User: The target is a LytTR family transcriptional regulator from Alcanivoracaceae.

Target sequence: MPSLTVRQDGPLTLVELPDGIDVDPAVQWRIYRQRLALFHMHGERRQHVIYRGNIGSLDMRAARFACGNDFARITAHKVIVLESALNRTFAHMMLTLNKPAFTVSTALSLEQARTRLLSELPPDAGNSPLAASVKGR

Starting nanobody: EVQLVESGGGLVQPGGSLTLSCAASGSGIIVYRMAWYRQAPGKKRELVAGISLGGSTWYMDSVKGRFTISRDNAKNSVYLQMNSLRAEDTAVYYCAAVIFRAGTMRLYWGQGTLVTVSS

Predicted structure:
Amino acid sequence: MPSLTVRQDGPLTLVELPDGIDVDPAVQWRIYRQRLALFHMHGERRQHVIYRGNIGSLDMRAARFACGNDFARITAHKVIVLESALNRTFAHMMLTLNKPAFTVSTALSLEQARTRLLSELPPDAGNSPLAASVKGR
Amino acid sequence: EVQLVESGGGLVQPGGSLTLSCAASGSGIIVYRMAWYRQAPGKKRELVAGISLGGSTWYMDSVKGRFTISRDNAKNSVYLQMNSLRAEDTAVYYCAAVIFRAGTMRLYWGQGTLVTVSS
């Protein structure tokens, strides 16, 4: 059973949520702390981040935190991968009720999300010494 | 407590009709998306039809034109009218709903109701 992971994927940040996770404030805080660590490790540039994984439930306090100032200080663009109709409902509800101070969009696959975010980066910003990127399935 | 209760399954001859019903119950709930899934023996569960709170519908190709999904928001209920039934429609049908309650949004499933189409 995969665990929640937050990792650097080339110039991008990738958040992978375990299938069926209940997203409450504690889970959201764990994500924030890990993203903040990567933010400091990788030049303190606001992240272009992809979220993927089917969630089981979403607490509205966790949704509000995700759209709050702490995340805004470290986020340039967040893409939510719509892996099921349930995730689409969660994303729509989050975005209509809690408008974040950073760009949020949706994608149909990890590959689409990666392509979109990479196209927003300056050509030279991709000179990362970290070559540990993972291709989409 | 949030519960989804399905009804209306049974045995029917090819070409026949059935109406499936599903009601969501619970104090202080808002029911967003409702849907019907089905699972035949040896096959994975598949989405048959869905309906949003606003009434937008979706159908899998093989049932389009034969099945109609509808909802009654006052009763927190969803219905599946199944016409021109075929043997391949035989399956356990499950109601599913995305429900908001007590600050949390969650997916709920019913217990399933068996539909058998046989001559």
């Amino acid at each position: 059973m995969p665990s929640l992971t937050v990792r650097q994927d080339g110039p991008l940040t990738l958040v992978e949520l375990p299938d069926g996770i209940d997203v409450d404030p504690a889970v959201q805080w764990r994500i924030y702390r890990q993203r903040l660590a990567l933010f400091h490790m990788h030049g303190e540039r606001r992240q272009h981040v992809i979220y993927r994984g089917n969630i089981g439930s979403l607490d509205m306090r966790a949704a509000r935190f995700a759209c709050g100032n702490d995340f805004a200080r470290i986020t340039a663009h967040k893409v939510i991968v719509l892996e099921s109709a349930l995730n689409r409902t969660f994303a729509h509800m989050m975005l209509t009720l809690n408008k974040p101070a950073f760009t949020v969009s949706t994608a149909l696959s990890l590959e689409q999300a990666r392509t979109r975010l990479l196209s927003e980066l300056p050509p030279d910003a991709g000179n990362s010494p970290l070559a540990a990127s993972v291709k989409g399935r | 407590e949030v519960q989804l209760v399905e009804s209306g399954g049974g045995l029917v001859q090819p070409g026949g009709s059935l109406t499936l019903s599903c009601a969501a119950s619970g104090s202080g709930i808002i029911v967003y998306r409702m849907a019907w899934y089905r699972q035949a023996p040896g096959k994975k569960r598949e989405l048959v039809a869905g309906i949003s709170l606003g009434g937008s519908t979706w159908y899998m190709d093989s049932v389009k034109g034969r099945f109609t999904i509808s909802r009654d928001n006052a009763k927190n209920s969803v219905y599946l009218q199944m016409n021109s039934l075929r043997a391949e429609d035989t399956a356990v049908y499950y109601c599913a709903a995305v429900i908001f309650r007590a600050g949390t949004m969650r997916l709920y499933w019913g217990q399933g109701t068996l539909v058998t189409v046989s001559s």

Advisor: All structures and binding effects here are predictions from computer-modelled interfaces, not measurements.

User: Numbering each chain sequentially, what does G103->I do in the nanobody?

Advisor: Predicted binding is about the same, so the starting design remains the reference. This CDR3 position keeps its backbone hydrogen bond with target M60, and isoleucine adds packing against target D59 and R61. Binder M105 also gains contact with target M60. There seems to be room for a side chain, but the extra contacts bring no evident benefit.

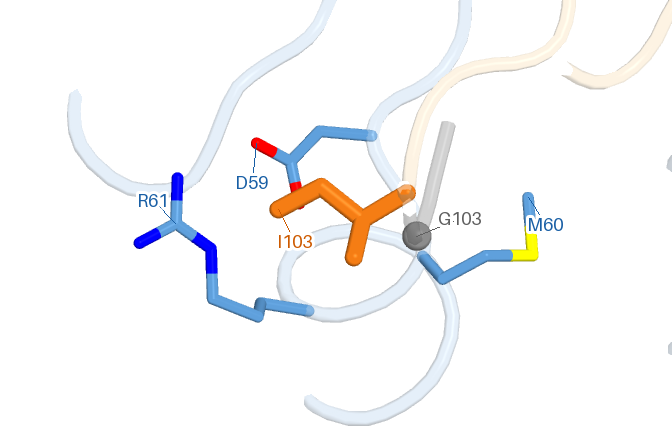
G103->I, with the old residue in gray, the new side chain in orange and target D59, M60 and R61 in blue. Here and below, any dashes link polar atoms that lie close in one sampled model; the discussion ignores those that don't recur across predictions.

User: What about T104->R + M105->E?

Advisor: The modelled interaction gets far weaker. In the reference's CDR3, T104 only grazes the target, while M105 rests against the target's helical F90 and M93. The variant cannot be placed reliably, so its contacts are unknown. A charge beside those hydrophobic residues could be costly, though either substitution may contribute.

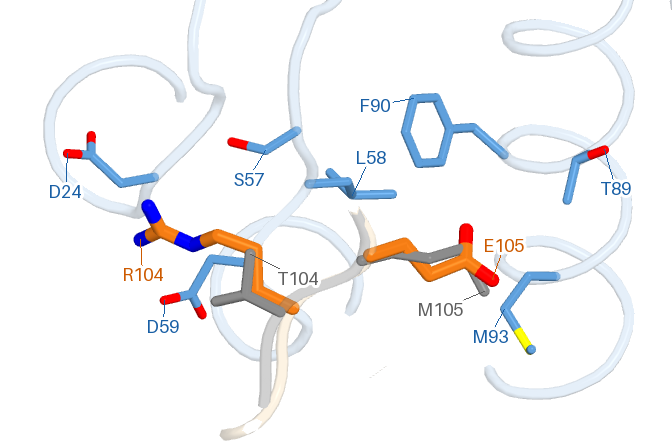
T104->R + M105->E overlaid on the reference pose, near target S57, L58, D59, F90 and M93.

User: And M105->I?

Advisor: The calculation shows no real preference, and methionine stays. Isoleucine preserves the backbone hydrogen bond with target L58 and the packing against F90 and M93, and also reaches target M60. These two bulky hydrophobic residues appear interchangeable here.

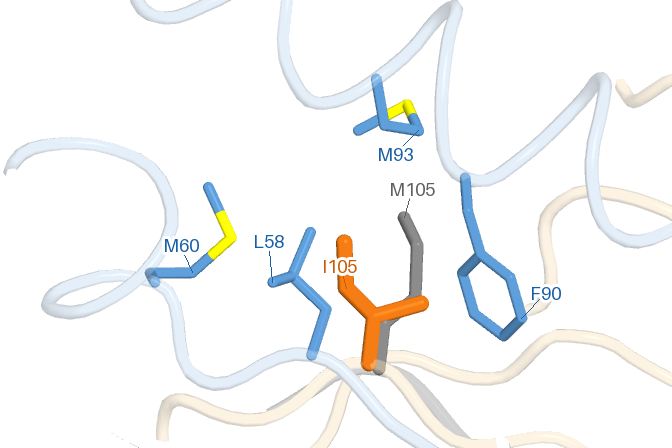
M105->I beside target L58, M60, F90 and M93.

User: How does R106->Q + L107->T fare?

Advisor: It is strongly disfavored by the calculation. In CDR3, R106 forms a salt bridge with target D22 and lies against target S57, while L107 contacts target L86. No dependable pose emerges for the variant. Glutamine lacks the positive charge and threonine offers less hydrophobic surface, so both are plausible causes.

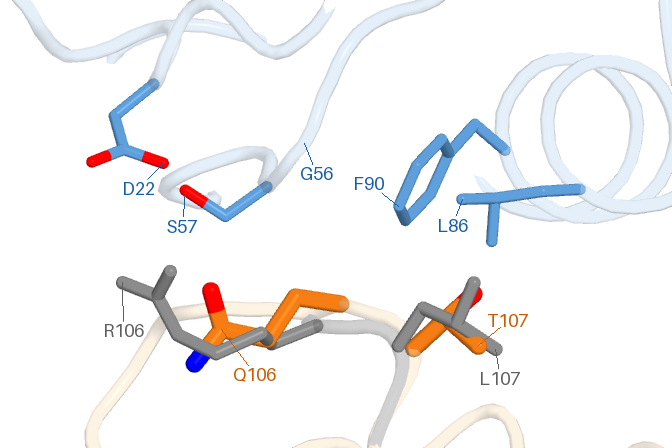
R106->Q + L107->T overlaid on the reference pose, with target D22, S57, L86 and F90.

User: What happens with Y32->F + R106->M?

Advisor: This pair is predicted to weaken binding greatly. Y32, in CDR1, contacts target M93 in the reference, but the variant's placement is uncertain. Phenylalanine retains the aromatic ring, whereas methionine cannot form a salt bridge with target D22, making position 106 the likelier cause.

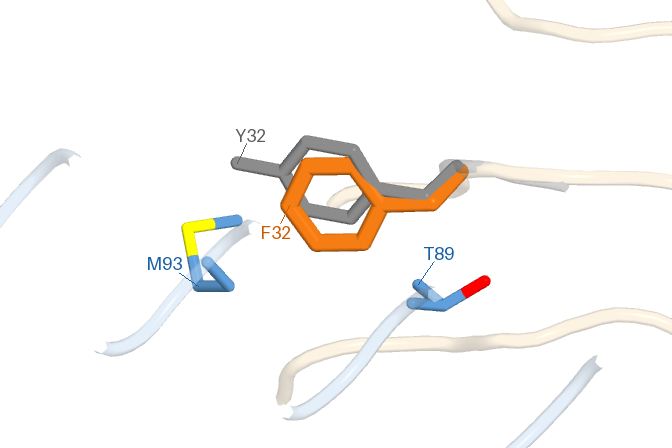
Y32->F overlaid on the reference pose, near target T89 and M93.

User: What does R106->Q do alone?

Advisor: It makes the modelled interaction far weaker, with no trustworthy pose. Replacing this arginine is therefore enough to cause a large predicted loss in this reference. Glutamine can donate hydrogen bonds but is neutral, which suggests that the charge pairing with target D22 matters.

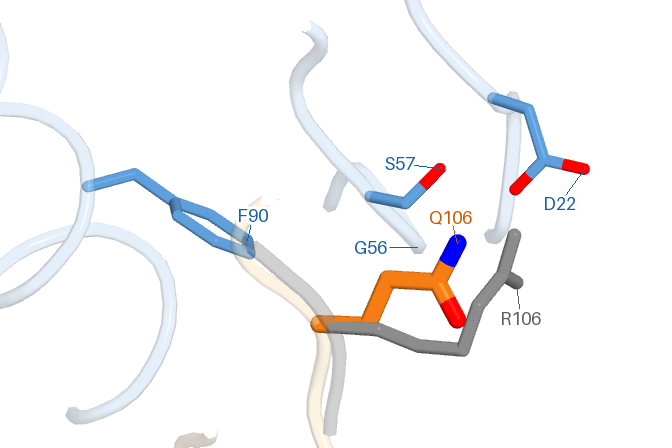
R106->Q overlaid on the reference pose, beside target D22, G56, S57 and F90.

User: And V98->K + R106->Y?

Advisor: The calculation heavily disfavors this variant. V98, in CDR3, sits against L86 and T89 of the target helix. Lysine would bring a charge to that largely nonpolar spot, while tyrosine would give up the salt bridge to target D22. Without a reliable pose, both explanations remain inferences.

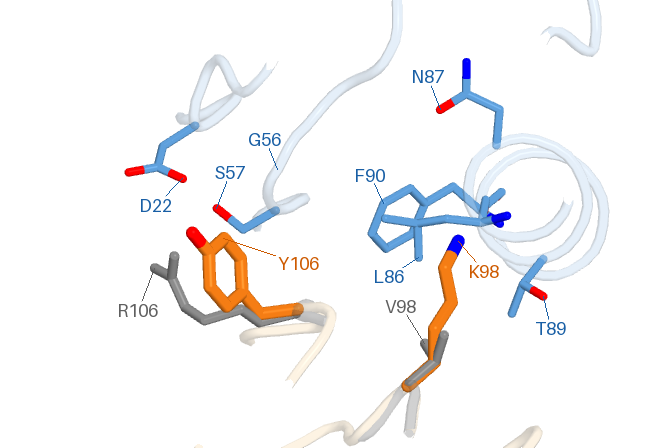
V98->K + R106->Y overlaid on the reference pose, with target D22, S57, L86 and T89.

User: What is the effect of M105->A?

Advisor: The modelled interaction gets much stronger, and this variant becomes the reference. Alanine keeps the backbone hydrogen bond with target L58 and still touches target F90 and M93. Binder framework residue W109 also gains contact with target L86. A methyl group may let CDR3 settle against the target more comfortably than methionine or isoleucine does.

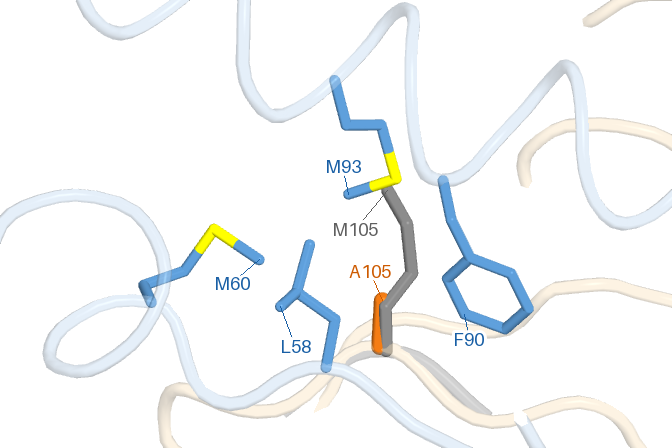
M105->A beside target L58, M60, F90 and M93.

User: How about W58->E + L107->V?

Advisor: Together they are predicted to strengthen binding, and both enter the reference. Binder W58, in CDR2, has no consistent contact, whereas glutamate there forms a salt bridge with target R88. Valine keeps what leucine has in the M105->A design: a backbone hydrogen bond with target G56 and packing against target L86 and F90. Binder R33 shifts from target L86 to A85, hydrogen bonding to its backbone. The new charge pair is a plausible source of the gain, but no variant isolates it.

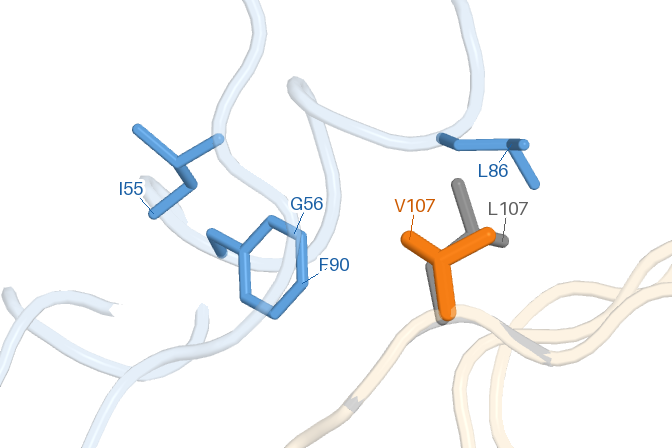
L107->V among target I55, G56, L86 and F90.

User: What does Y32->V + R106->G give?

Advisor: Predicted binding weakens, so neither is kept. Valine contacts target T89 and M93 as tyrosine does, but glycine loses the salt bridge with target D22 and only skims the surface. Binder R33 also loses its hydrogen bond to target A85, although binder T104 gains contact with target D59. The missing arginine is again a likely factor.

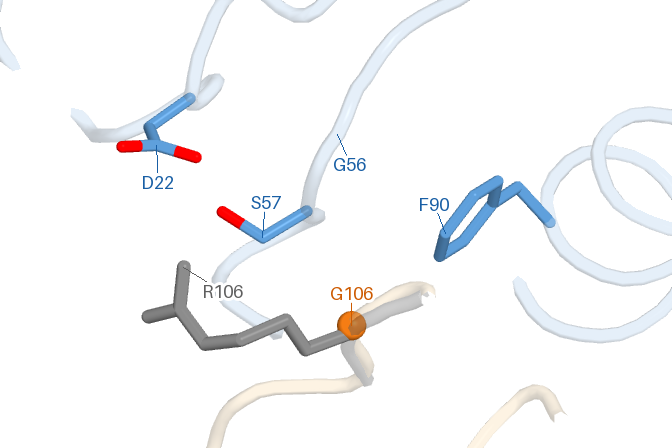
R106->G near target D22, G56, S57 and F90.

User: And V98->S + V107->I?

Advisor: This variant is disfavored by the calculation. Binder V98 nestles against target L86, T89 and F90. Serine keeps the T89 contact and hydrogen bonds to the L86 backbone, but gives up the other packing. Isoleucine at 107 retains valine's contacts, and binder R33 regains target L86. The pattern suggests that a hydrogen bond does not repay the lost hydrophobic contact at 98, though the substitutions are not tested separately.

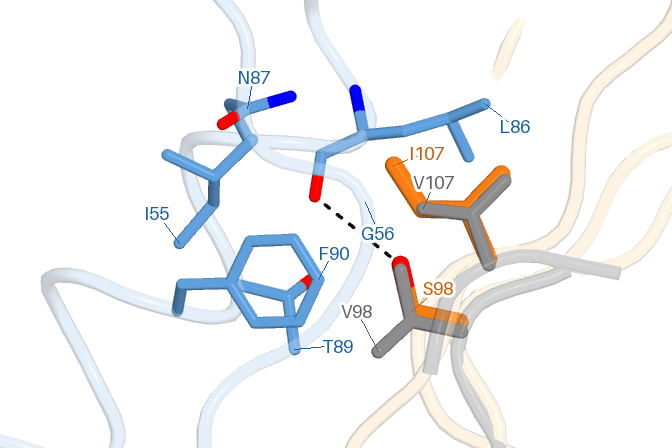
V98->S + V107->I with target G56, L86, T89 and F90.

User: What about R33->G + A105->E?

Advisor: The modelled interaction becomes much weaker, and no reliable pose is found. In the reference, R33 of CDR1 hydrogen bonds to target T89 and the A85 backbone, using a side chain that glycine lacks. Glutamate at 105 would put a charge against target F90 and M93. Both variants containing it fare badly, but each carries another substitution too.

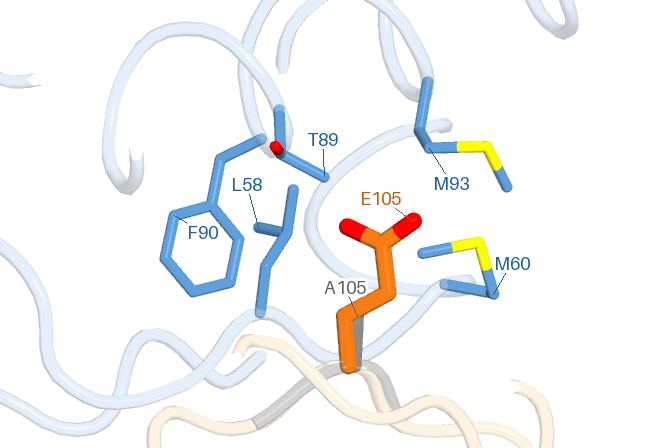
A105->E beside target L58, M60, F90 and M93.

User: How does T104->Y compare?

Advisor: It is predicted to weaken binding, so threonine stays. Threonine only brushes the target strand from S57 to D59, whereas tyrosine lies against D59. The contacts do not explain the loss.

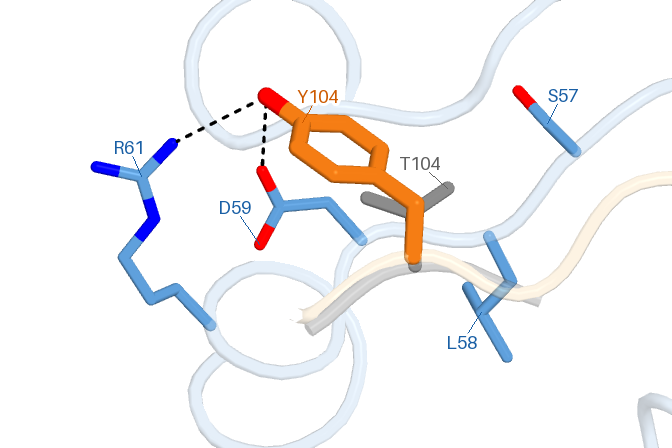
T104->Y near target S57, L58, D59 and R61.

User: What happens with R33->Y + V107->I?

Advisor: The calculation favors this pair, which becomes the reference. Binder R33 makes hydrogen bonds but sits near the similarly charged target R88. Tyrosine gives up those bonds and lies against target A85, L86 and T89. Isoleucine keeps the backbone bond with target G56 and the contacts with L86 and F90. Since V107->I also appears in a disfavored variant, ring packing and relief of repulsion at 33 are the likelier explanation, though this is unproven.

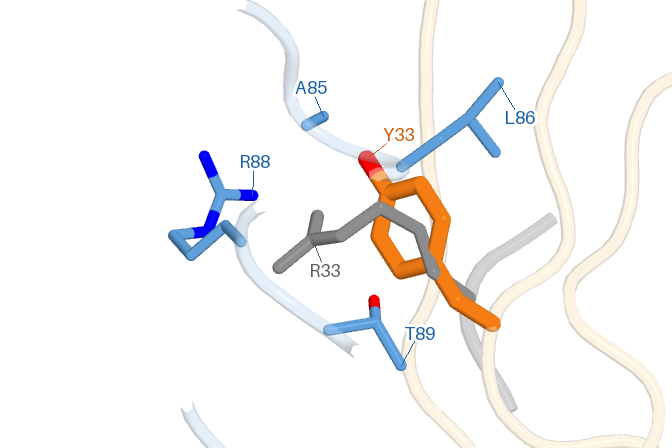
R33->Y beside target A85, L86, R88 and T89.

User: And A105->N?

Advisor: The modelled interaction gets weaker, and alanine is retained. Asparagine keeps the backbone bond with target L58 and the contact with F90, but no longer packs against target M93. Its polar amide probably suits this hydrophobic patch less well than a methyl group.

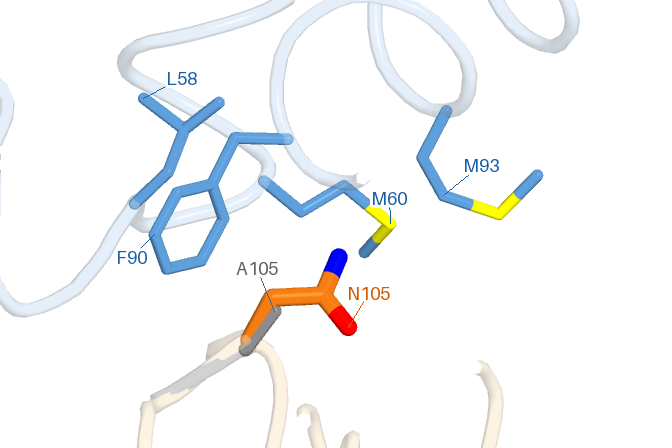
A105->N with target L58, M60, F90 and M93.

User: Which design ranks highest overall?

Advisor: The one carrying R33->Y + W58->E + M105->A + L107->I, which is predicted to bind far more strongly than the starting nanobody.

Its sequence: EVQLVESGGGLVQPGGSLTLSCAASGSGIIVYYMAWYRQAPGKKRELVAGISLGGSTEYMDSVKGRFTISRDNAKNSVYLQMNSLRAEDTAVYYCAAVIFRAGTARIYWGQGTLVTVSS

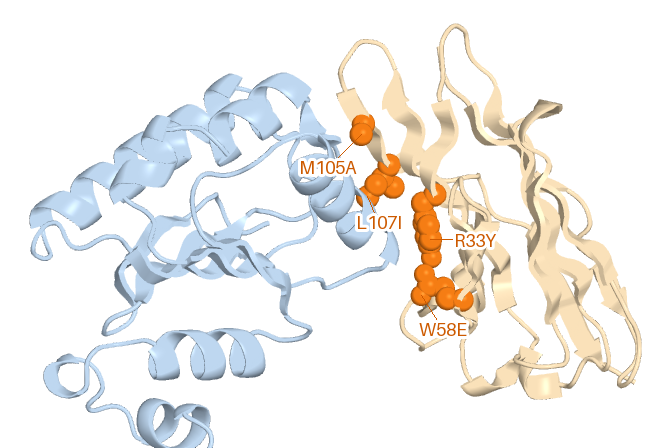
The whole final complex, with the target in pale blue, the binder in pale orange and side chains that differ from the start as orange spheres.

User: What does this target want from a binder?

Advisor: The predictions favor a CDR3 that runs along the target's strand, with binder positions 103, 105 and 107 making backbone hydrogen bonds to target M60, L58 and G56. The clearest side-chain preferences, each supported by single substitutions, are a small nonpolar alanine at 105, facing target F90 and M93, and arginine at 106, paired with target D22.

They also favor hydrophobic cover for the target helix. Binder V98 and I107 meet target L86 and F90, and binder Y37, A96 and W109 gather around that same leucine. Nearby, binder Y32 and F100 contact target M93 and M60, respectively. Around target R88, the preferred design has glutamate at 58 and a neutral aromatic residue at 33, although the evidence for 33, 58, 98 and 107 comes only from paired substitutions.

The calculations argue against replacing binder R106, putting bulky or polar residues at 105 and using tyrosine at 104. Less certainly, they also disfavor polar or charged side chains at 98 and 107.